# Substitutions in a minibinder against a peptidase A2 domain

The surface covered by this binder ran along the exposed edge of a β-strand, across a hydrophobic patch and onto neighboring loops, one of them bearing an aspartate. It belonged to a peptidase A2 domain-containing protein from Verrucomicrobiota, and the 63-residue minibinder met it mainly with a short strand and its second helix.

Target sequence: MIFRYDAKQRPMLPVSLCKQESSVNVEALVDSGADVNVLPWSIGIELGLVWNPNKATLRLAGVSAGAAAMPVLVEATIGSLRPVTLAFAWCESDAVPLVLGQTNFFMEFDICFFRSRLELSVVPKAGRT

Starting binder: FLDIQVEFLANMTAEEREYYPWMRRIRARGGIPPSAAEMAIIEKYRKKNRKRFLRRVEEFERQ

Backbone model:
């Protein structure tokens, strides 16, 4: 499936995130330089996630300036593609972007960046995921 | 080029205790790209870090 870069020439995907009875429609930055998927604070709250300080044993490093985070599982639907369960670092800050990274977005999908056309291709990996 | 990594704050390994400050110094260079030797270290650690994060999530799922 082909998607266009946004007006700022960033590789963004339309994503529906779902947890239990809650869902939100968001745009996510596709970033092969990110080790994990990142979920901003307010989006996790909209999904009904519960922050547990005893599980907030992660810290984001890089553009997010050391914000605390905890791991969560969220169902993600990218465009009209099949839903997948993604693991996010849910961050105690809204100063972070919503990011799709190596673990585990790039494990579930093959991504081709066509920078000259400002497009990206998103294809579910063959076989079971 | 966005470099996003996760630092584990609990039960930090000896390798992690050395790596995290070292990587912070790399980032503080204001966009100077890592050398080939530095990239080899970064990629080796990032591979381990991704596996650790996935295990942490799987443990969560079982509880």
């Amino acid at each position: 499936m082909i998607f266009r870069y946004d007006a700022k020439q960033r590789p963004m995907l339309p994503v529906s995130l779902c947890k239990q009875e809650s869902s939100v429609n968001v745009e996510a930055l596709v970033d092969s330089g990110a080790d994990v998927n990142v979920l901003p604070w307010s989006i996790g709250i909209e999904l009904g996630l519960v922050w547990n300080p005893n599980k907030a044993t992660l810290r984001l490093a890089g553009v997010s300036a050391g914000a605390a985070a905890m791991p969560v599982l969220v169902e993600a639907t990218i465009g009209s593609l099949r839903p997948v369960t993604l693991a996010f670092a849910w961050c105690e800050s809204d100063a972070v972007p919503l990011v799709l990274g190596q673990t585990n977005f790039f494990m579930e999908f093959d991504i081709c960046f066509f920078r000259s056309r400002l497009e990206l291709s998103v294809v579910p990996k063959a076989g079971r995921t | 080029f966005l470099d996003i990594q996760v630092e584990f704050l609990a039960n930090m390994t000896a390798e992690e205790r050395e790596y995290y400050p070292w990587m912070r110094r790399i980032r503080a260079r204001g966009g100077i790209p890592p050398s080939a030797a530095e990239m080899a270290i970064i990629e080796k650690y990032r591979k381990k870090n991704r596996k650790r994060f996935l295990r942490r999530v799987e443990e969560f799922e079982r509880q």

Each design made one substitution in the incumbent, the best binder up to that point, and was compared with it. All structures and binding effects described here were computed, and none were measured.

## F53R

Per the model, F53R probably impaired recognition of the target severely. In the binder's second helix, F53 had rested against target V36, L58, A87 and F88. With arginine, the binder could not be placed reliably, plausibly because this hydrophobic patch offered nothing to offset burying a charge.

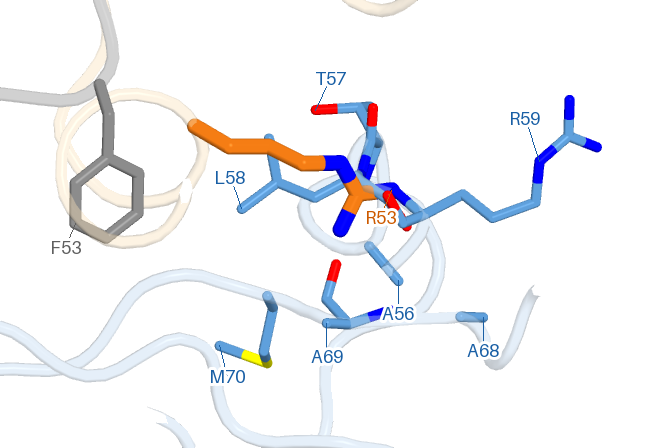
F53R overlaid on the incumbent's pose, with the old side chain gray, the new one orange and target residues, including T57, L58 and R59, blue. Throughout, dashed lines are the polar contacts of just the one model drawn; a bond that most other predictions lack is treated as absent in the text.

## E7R

For the E7R variant, binding was expected to be weaker than the incumbent's. E7, in the binder's strand, had formed both a backbone hydrogen bond and a salt bridge with target R59. Reversing the charge left no dependable pose, and repulsion between the arginines was a likely cause.

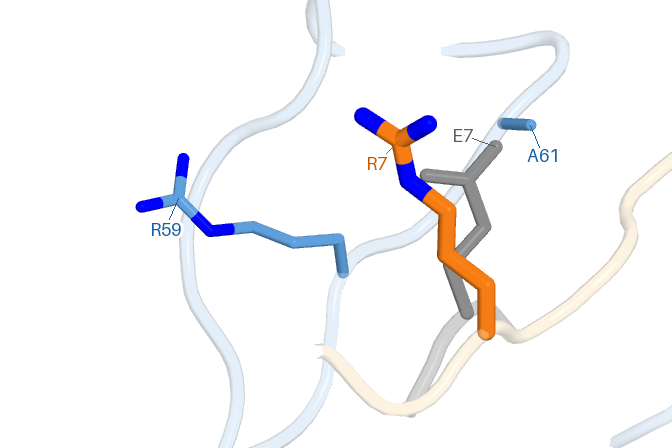
E7R beside target R59 and A61.

## I4L

The I4L variant's predicted affinity sank below the incumbent's. Just before the binder's strand, I4 had touched target A34 and made backbone hydrogen bonds with G33 and D35. The variant's placement was uncertain. Since leucine matches isoleucine in size but branches differently, shape may have mattered here.

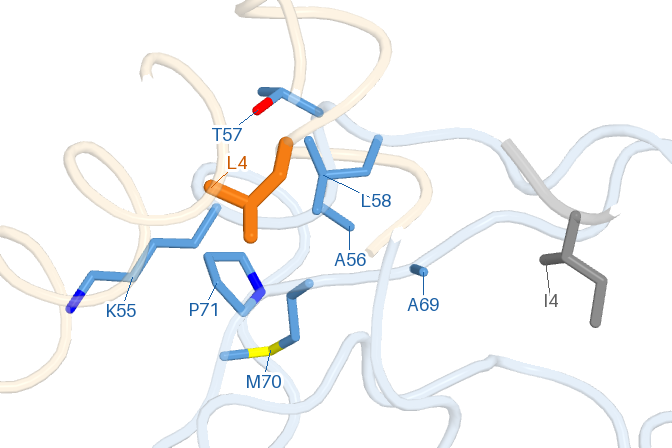
I4L overlaid on the incumbent's pose, with target T57, L58 and P71.

## Q5L

With Q5L, the model had the target held far more weakly. The backbone of binder strand residue Q5 had hydrogen-bonded to target A61, whereas the variant gave no trustworthy complex. Leucine could in principle make the same bond, so that contact did not explain the drop.

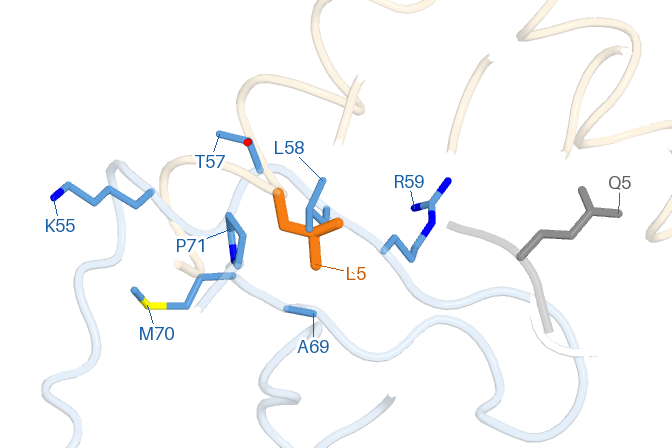
Q5L superimposed on the incumbent's pose, with target T57, L58 and R59.

## F53D

The model indicated that F53D probably damaged recognition badly. Aspartate removed the ring that had covered target V36, L58, A87 and F88, and no convincing pose remained. Both charges had now fared poorly, suggesting that this patch needed a largely nonpolar partner.

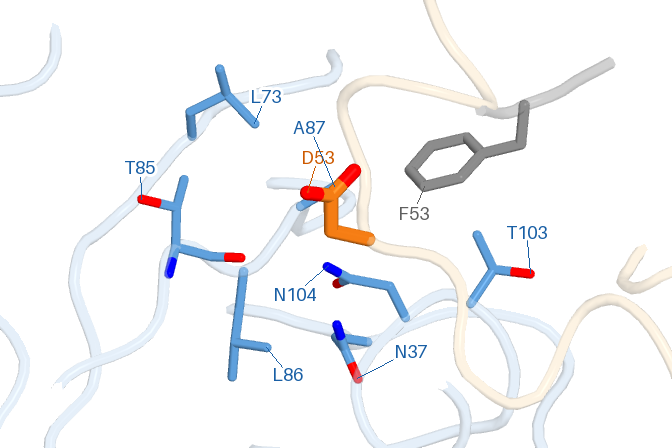
F53D laid onto the incumbent's pose, with target L73, A87 and T103.

## D3G

For D3G, expected binding was stronger than the incumbent's, and the substitution was carried forward. Binder loop residue D3 had only grazed target G33, A61, G62 and V63, and glycine remained similarly peripheral. No new contact explained the gain, though added flexibility or the removal of a charge might have helped the loop settle.

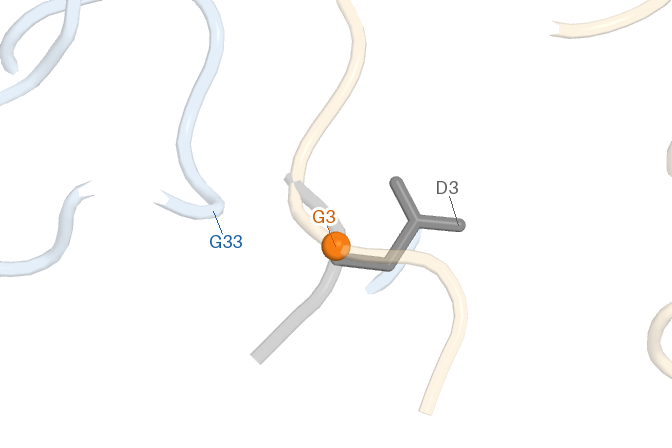
D3G near target G33.

## R27Y

The R27Y variant's computed affinity stayed about level with the incumbent's, so arginine was retained. From the binder's first helix, R27 had leaned on target A61. Tyrosine also reached target G62, and binder M23 and L54 gained contacts with target A61 and M107, respectively. The extra packing brought no evident benefit.

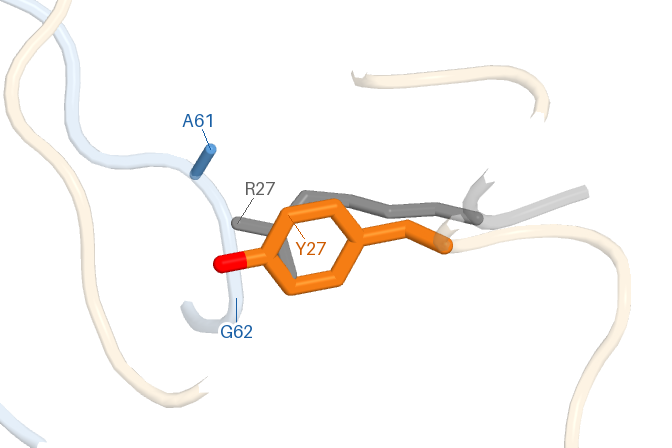
R27Y with target A61 and G62.

## E7D

Adopting E7D was predicted to loosen the hold on the target. Aspartate preserved the backbone bond to target R59 but lost the salt bridge and the packing against target A61. It carries glutamate's charge on a chain one carbon shorter, so reach appeared to matter alongside charge.

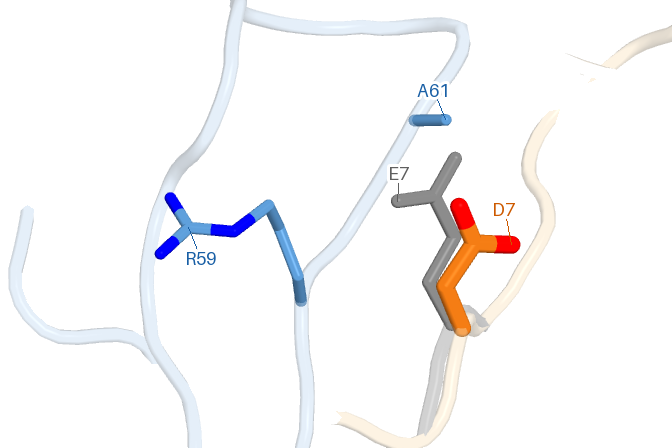
E7D next to target R59 and A61.

## Q5I

Per the model, Q5I probably impaired recognition. The backbone bond to target A61 survived, leaving no clear explanation in the contacts. Isoleucine usually suits strands, so this result, together with Q5L, hinted that the position disfavored hydrophobic side chains.

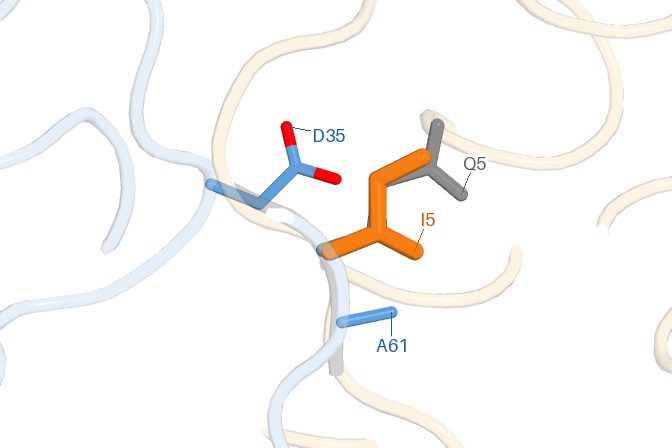
Q5I with target D35 and A61.

## E16D

The E16D variant was expected to bind more strongly, and it became the incumbent. Neither residue at this position in the binder's first helix touched the target consistently. Elsewhere, binder L54 gained packing against target M107, binder F60 a backbone hydrogen bond to target K55, and binder E61 a salt bridge with target K19, while binder R27 left target A61. Any benefit was presumably indirect, perhaps a shift in how the helices sat.

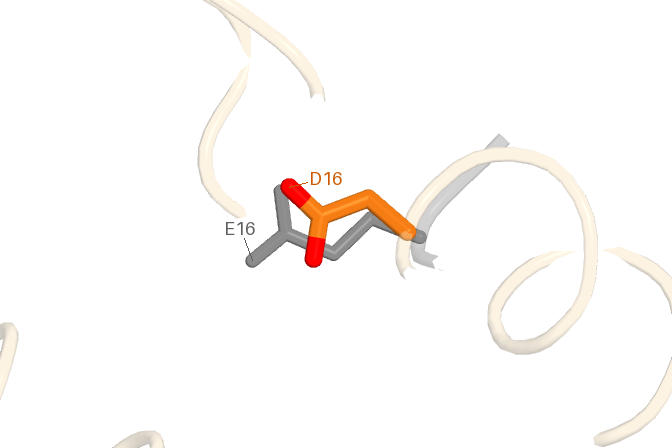
E16D, with no target residue close enough to draw.

## V57F

The V57F variant's modelled affinity fell below the incumbent's. In the binder's second helix, V57 had nestled among target P71, L73 and A87. Phenylalanine lost the P71 contact, and nearby binder residues R50 and F53 parted from target T103 and F88, respectively. The larger ring may have propped the helix away from the surface.

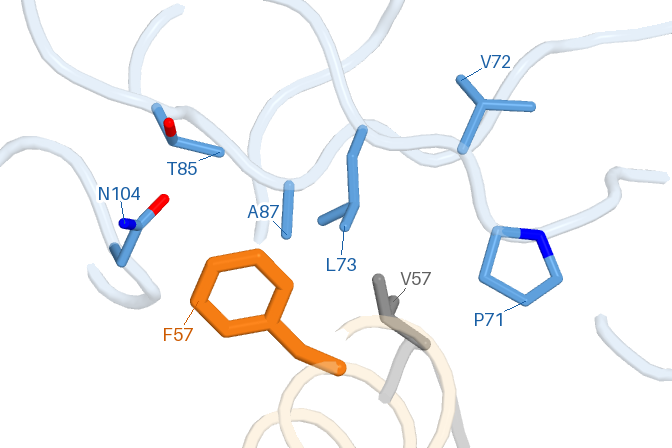
V57F among target P71, L73 and A87.

## E7V

With E7V in place, the predicted grip on the target was weaker. Valine kept the backbone bond and packing with target R59 but no longer touched A61, although binder I4 and R27 gained contacts. Like the earlier substitutions here, it pointed to a preference for a long, acidic side chain.

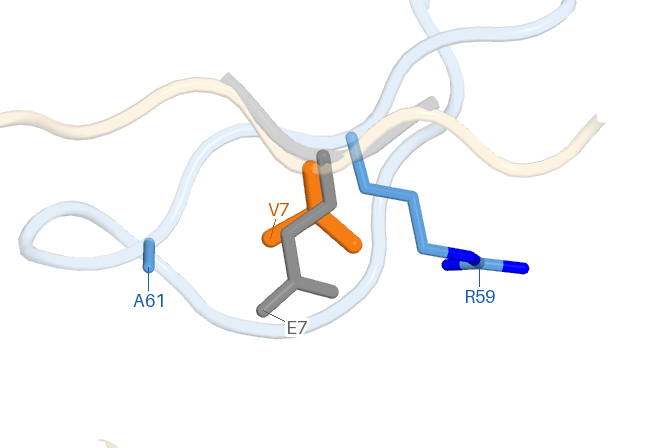
E7V alongside target R59 and A61.

## R46H

According to the model, R46H probably weakened recognition. From the binder's second helix, R46 had formed a salt bridge with target D35 and a hydrogen bond to the backbone of target G33. Histidine still touched D35 and hydrogen-bonded to it, but lost the bridge and the G33 bond. Being shorter and mostly neutral, it was likely a poorer partner for this acidic loop.

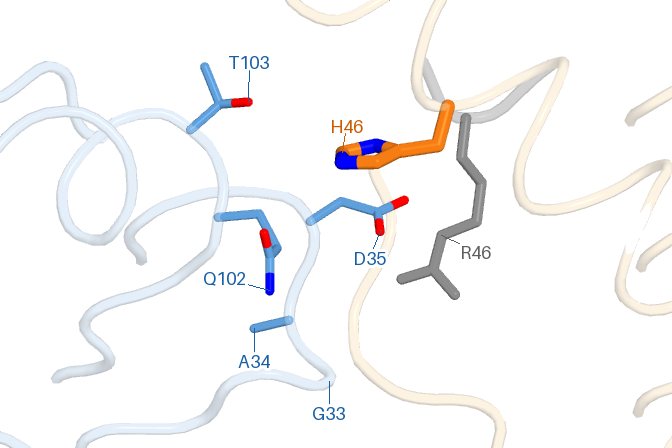
R46H with target G33, A34 and D35.

## R56L

For R56L, binding was expected to be stronger than the incumbent's, and leucine was kept. R56, in the binder's second helix, had merely brushed target T57 and P71, whereas leucine packed against P71. A compact hydrophobic side chain probably suited the proline's nonpolar ring better than a flexible, charged one.

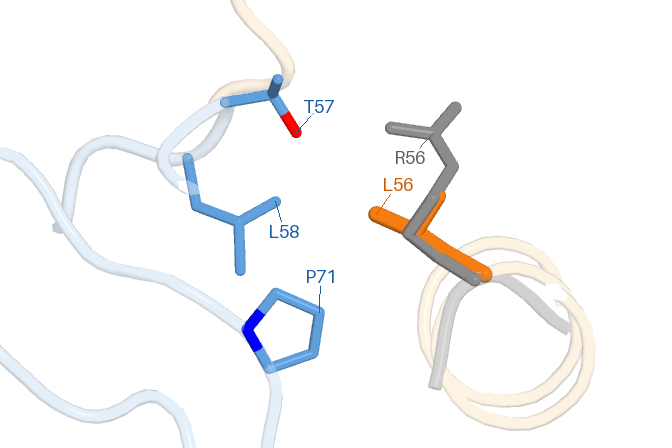
R56L near target T57, L58 and P71.

## R50L

The R50L variant's predicted affinity sank far below the incumbent's. Also in the second helix, binder R50 had lain against target D35, Q102 and T103 and formed a salt bridge with D35. Leucine retained only T103, and binder R46 lost its bond to target G33. The exchange that had helped beside a proline apparently removed an important charge pair here.

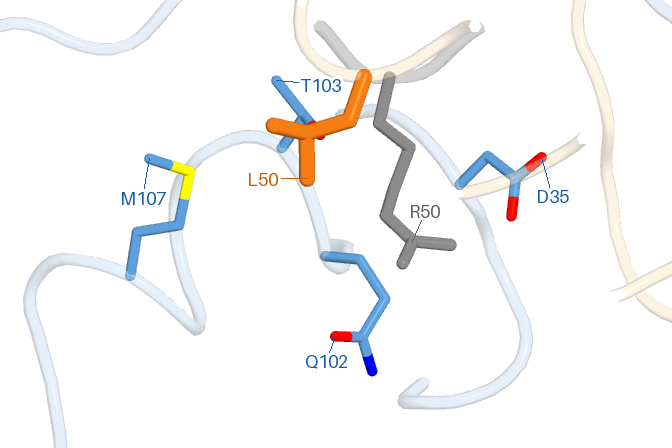
R50L with target D35, Q102, T103 and M107.

## F53Y

Had F53Y been adopted, the target would have been held about equally tightly in the model, so phenylalanine stayed. Tyrosine kept contact with target V36, L58 and T103 and hydrogen-bonded to the backbone of A89, but gave up packing against P71 and A87 through A89. Gains and losses may have balanced, with the aromatic ring preserving what the charged replacements could not.

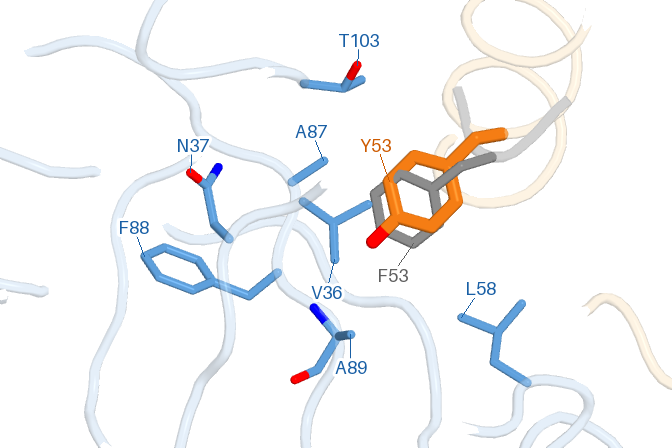
F53Y among target V36, L58, A89 and T103.

## Q5E

Per the model, Q5E probably enhanced recognition, and it was carried forward. The backbone bond to target A61 was unchanged. Binder R50, V57 and E61 gained interactions with target M107, V72 and L73, respectively, while binder I4 and R46 lost their bonds to target G33. These scattered changes gave no clear cause, but the result fitted a preference for polar over hydrophobic side chains at this position.

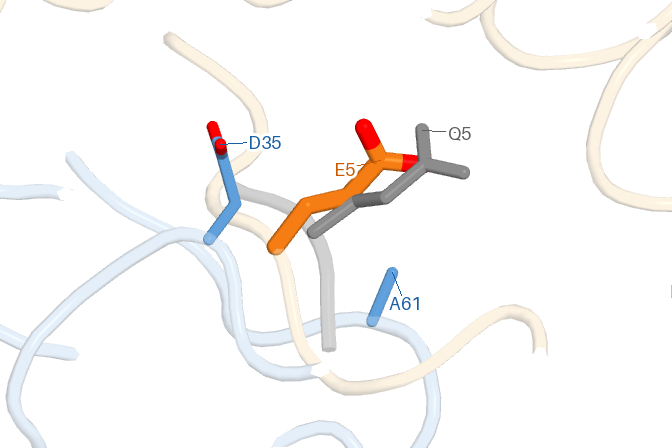
Q5E beside target D35 and A61.

## D3G, Q5E, E16D and R56L together

The best design combined these four substitutions. Its complex was modelled with confidence, and its predicted binding was far better than the starting binder's.

Final binder: FLGIEVEFLANMTAEDREYYPWMRRIRARGGIPPSAAEMAIIEKYRKKNRKRFLRLVEEFERQ

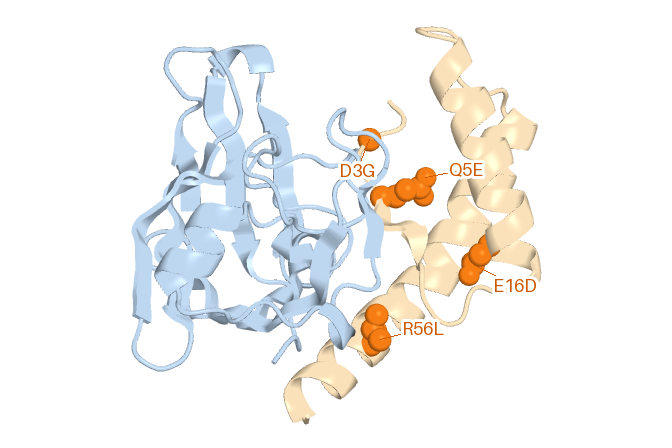
The final complex, with the target pale blue, the binder pale orange and side chains that differ from the start as orange spheres.

## What this target wants from a binder

Along the target's exposed strand, the predictions favored backbone pairing of binder positions 5, 7 and 9 with target A61, R59 and T57. Glutamate did best at both 5 and 7, and isoleucine was preferred to leucine at 4. Facing target D35, the binder did best with arginines at 46 and especially 50.

Over the hydrophobic patch, they favored an aromatic ring at binder position 53, leucine at 56 against target P71, and a small hydrophobic residue such as valine at 57. Glycine at 3 and aspartate at 16 also helped, probably indirectly.

The binder changes to avoid, on these predictions, were a charge at 53, a bulky ring at 57, branched hydrophobic residues at 5, a shorter or positive side chain at 7, and the loss of either arginine facing target D35.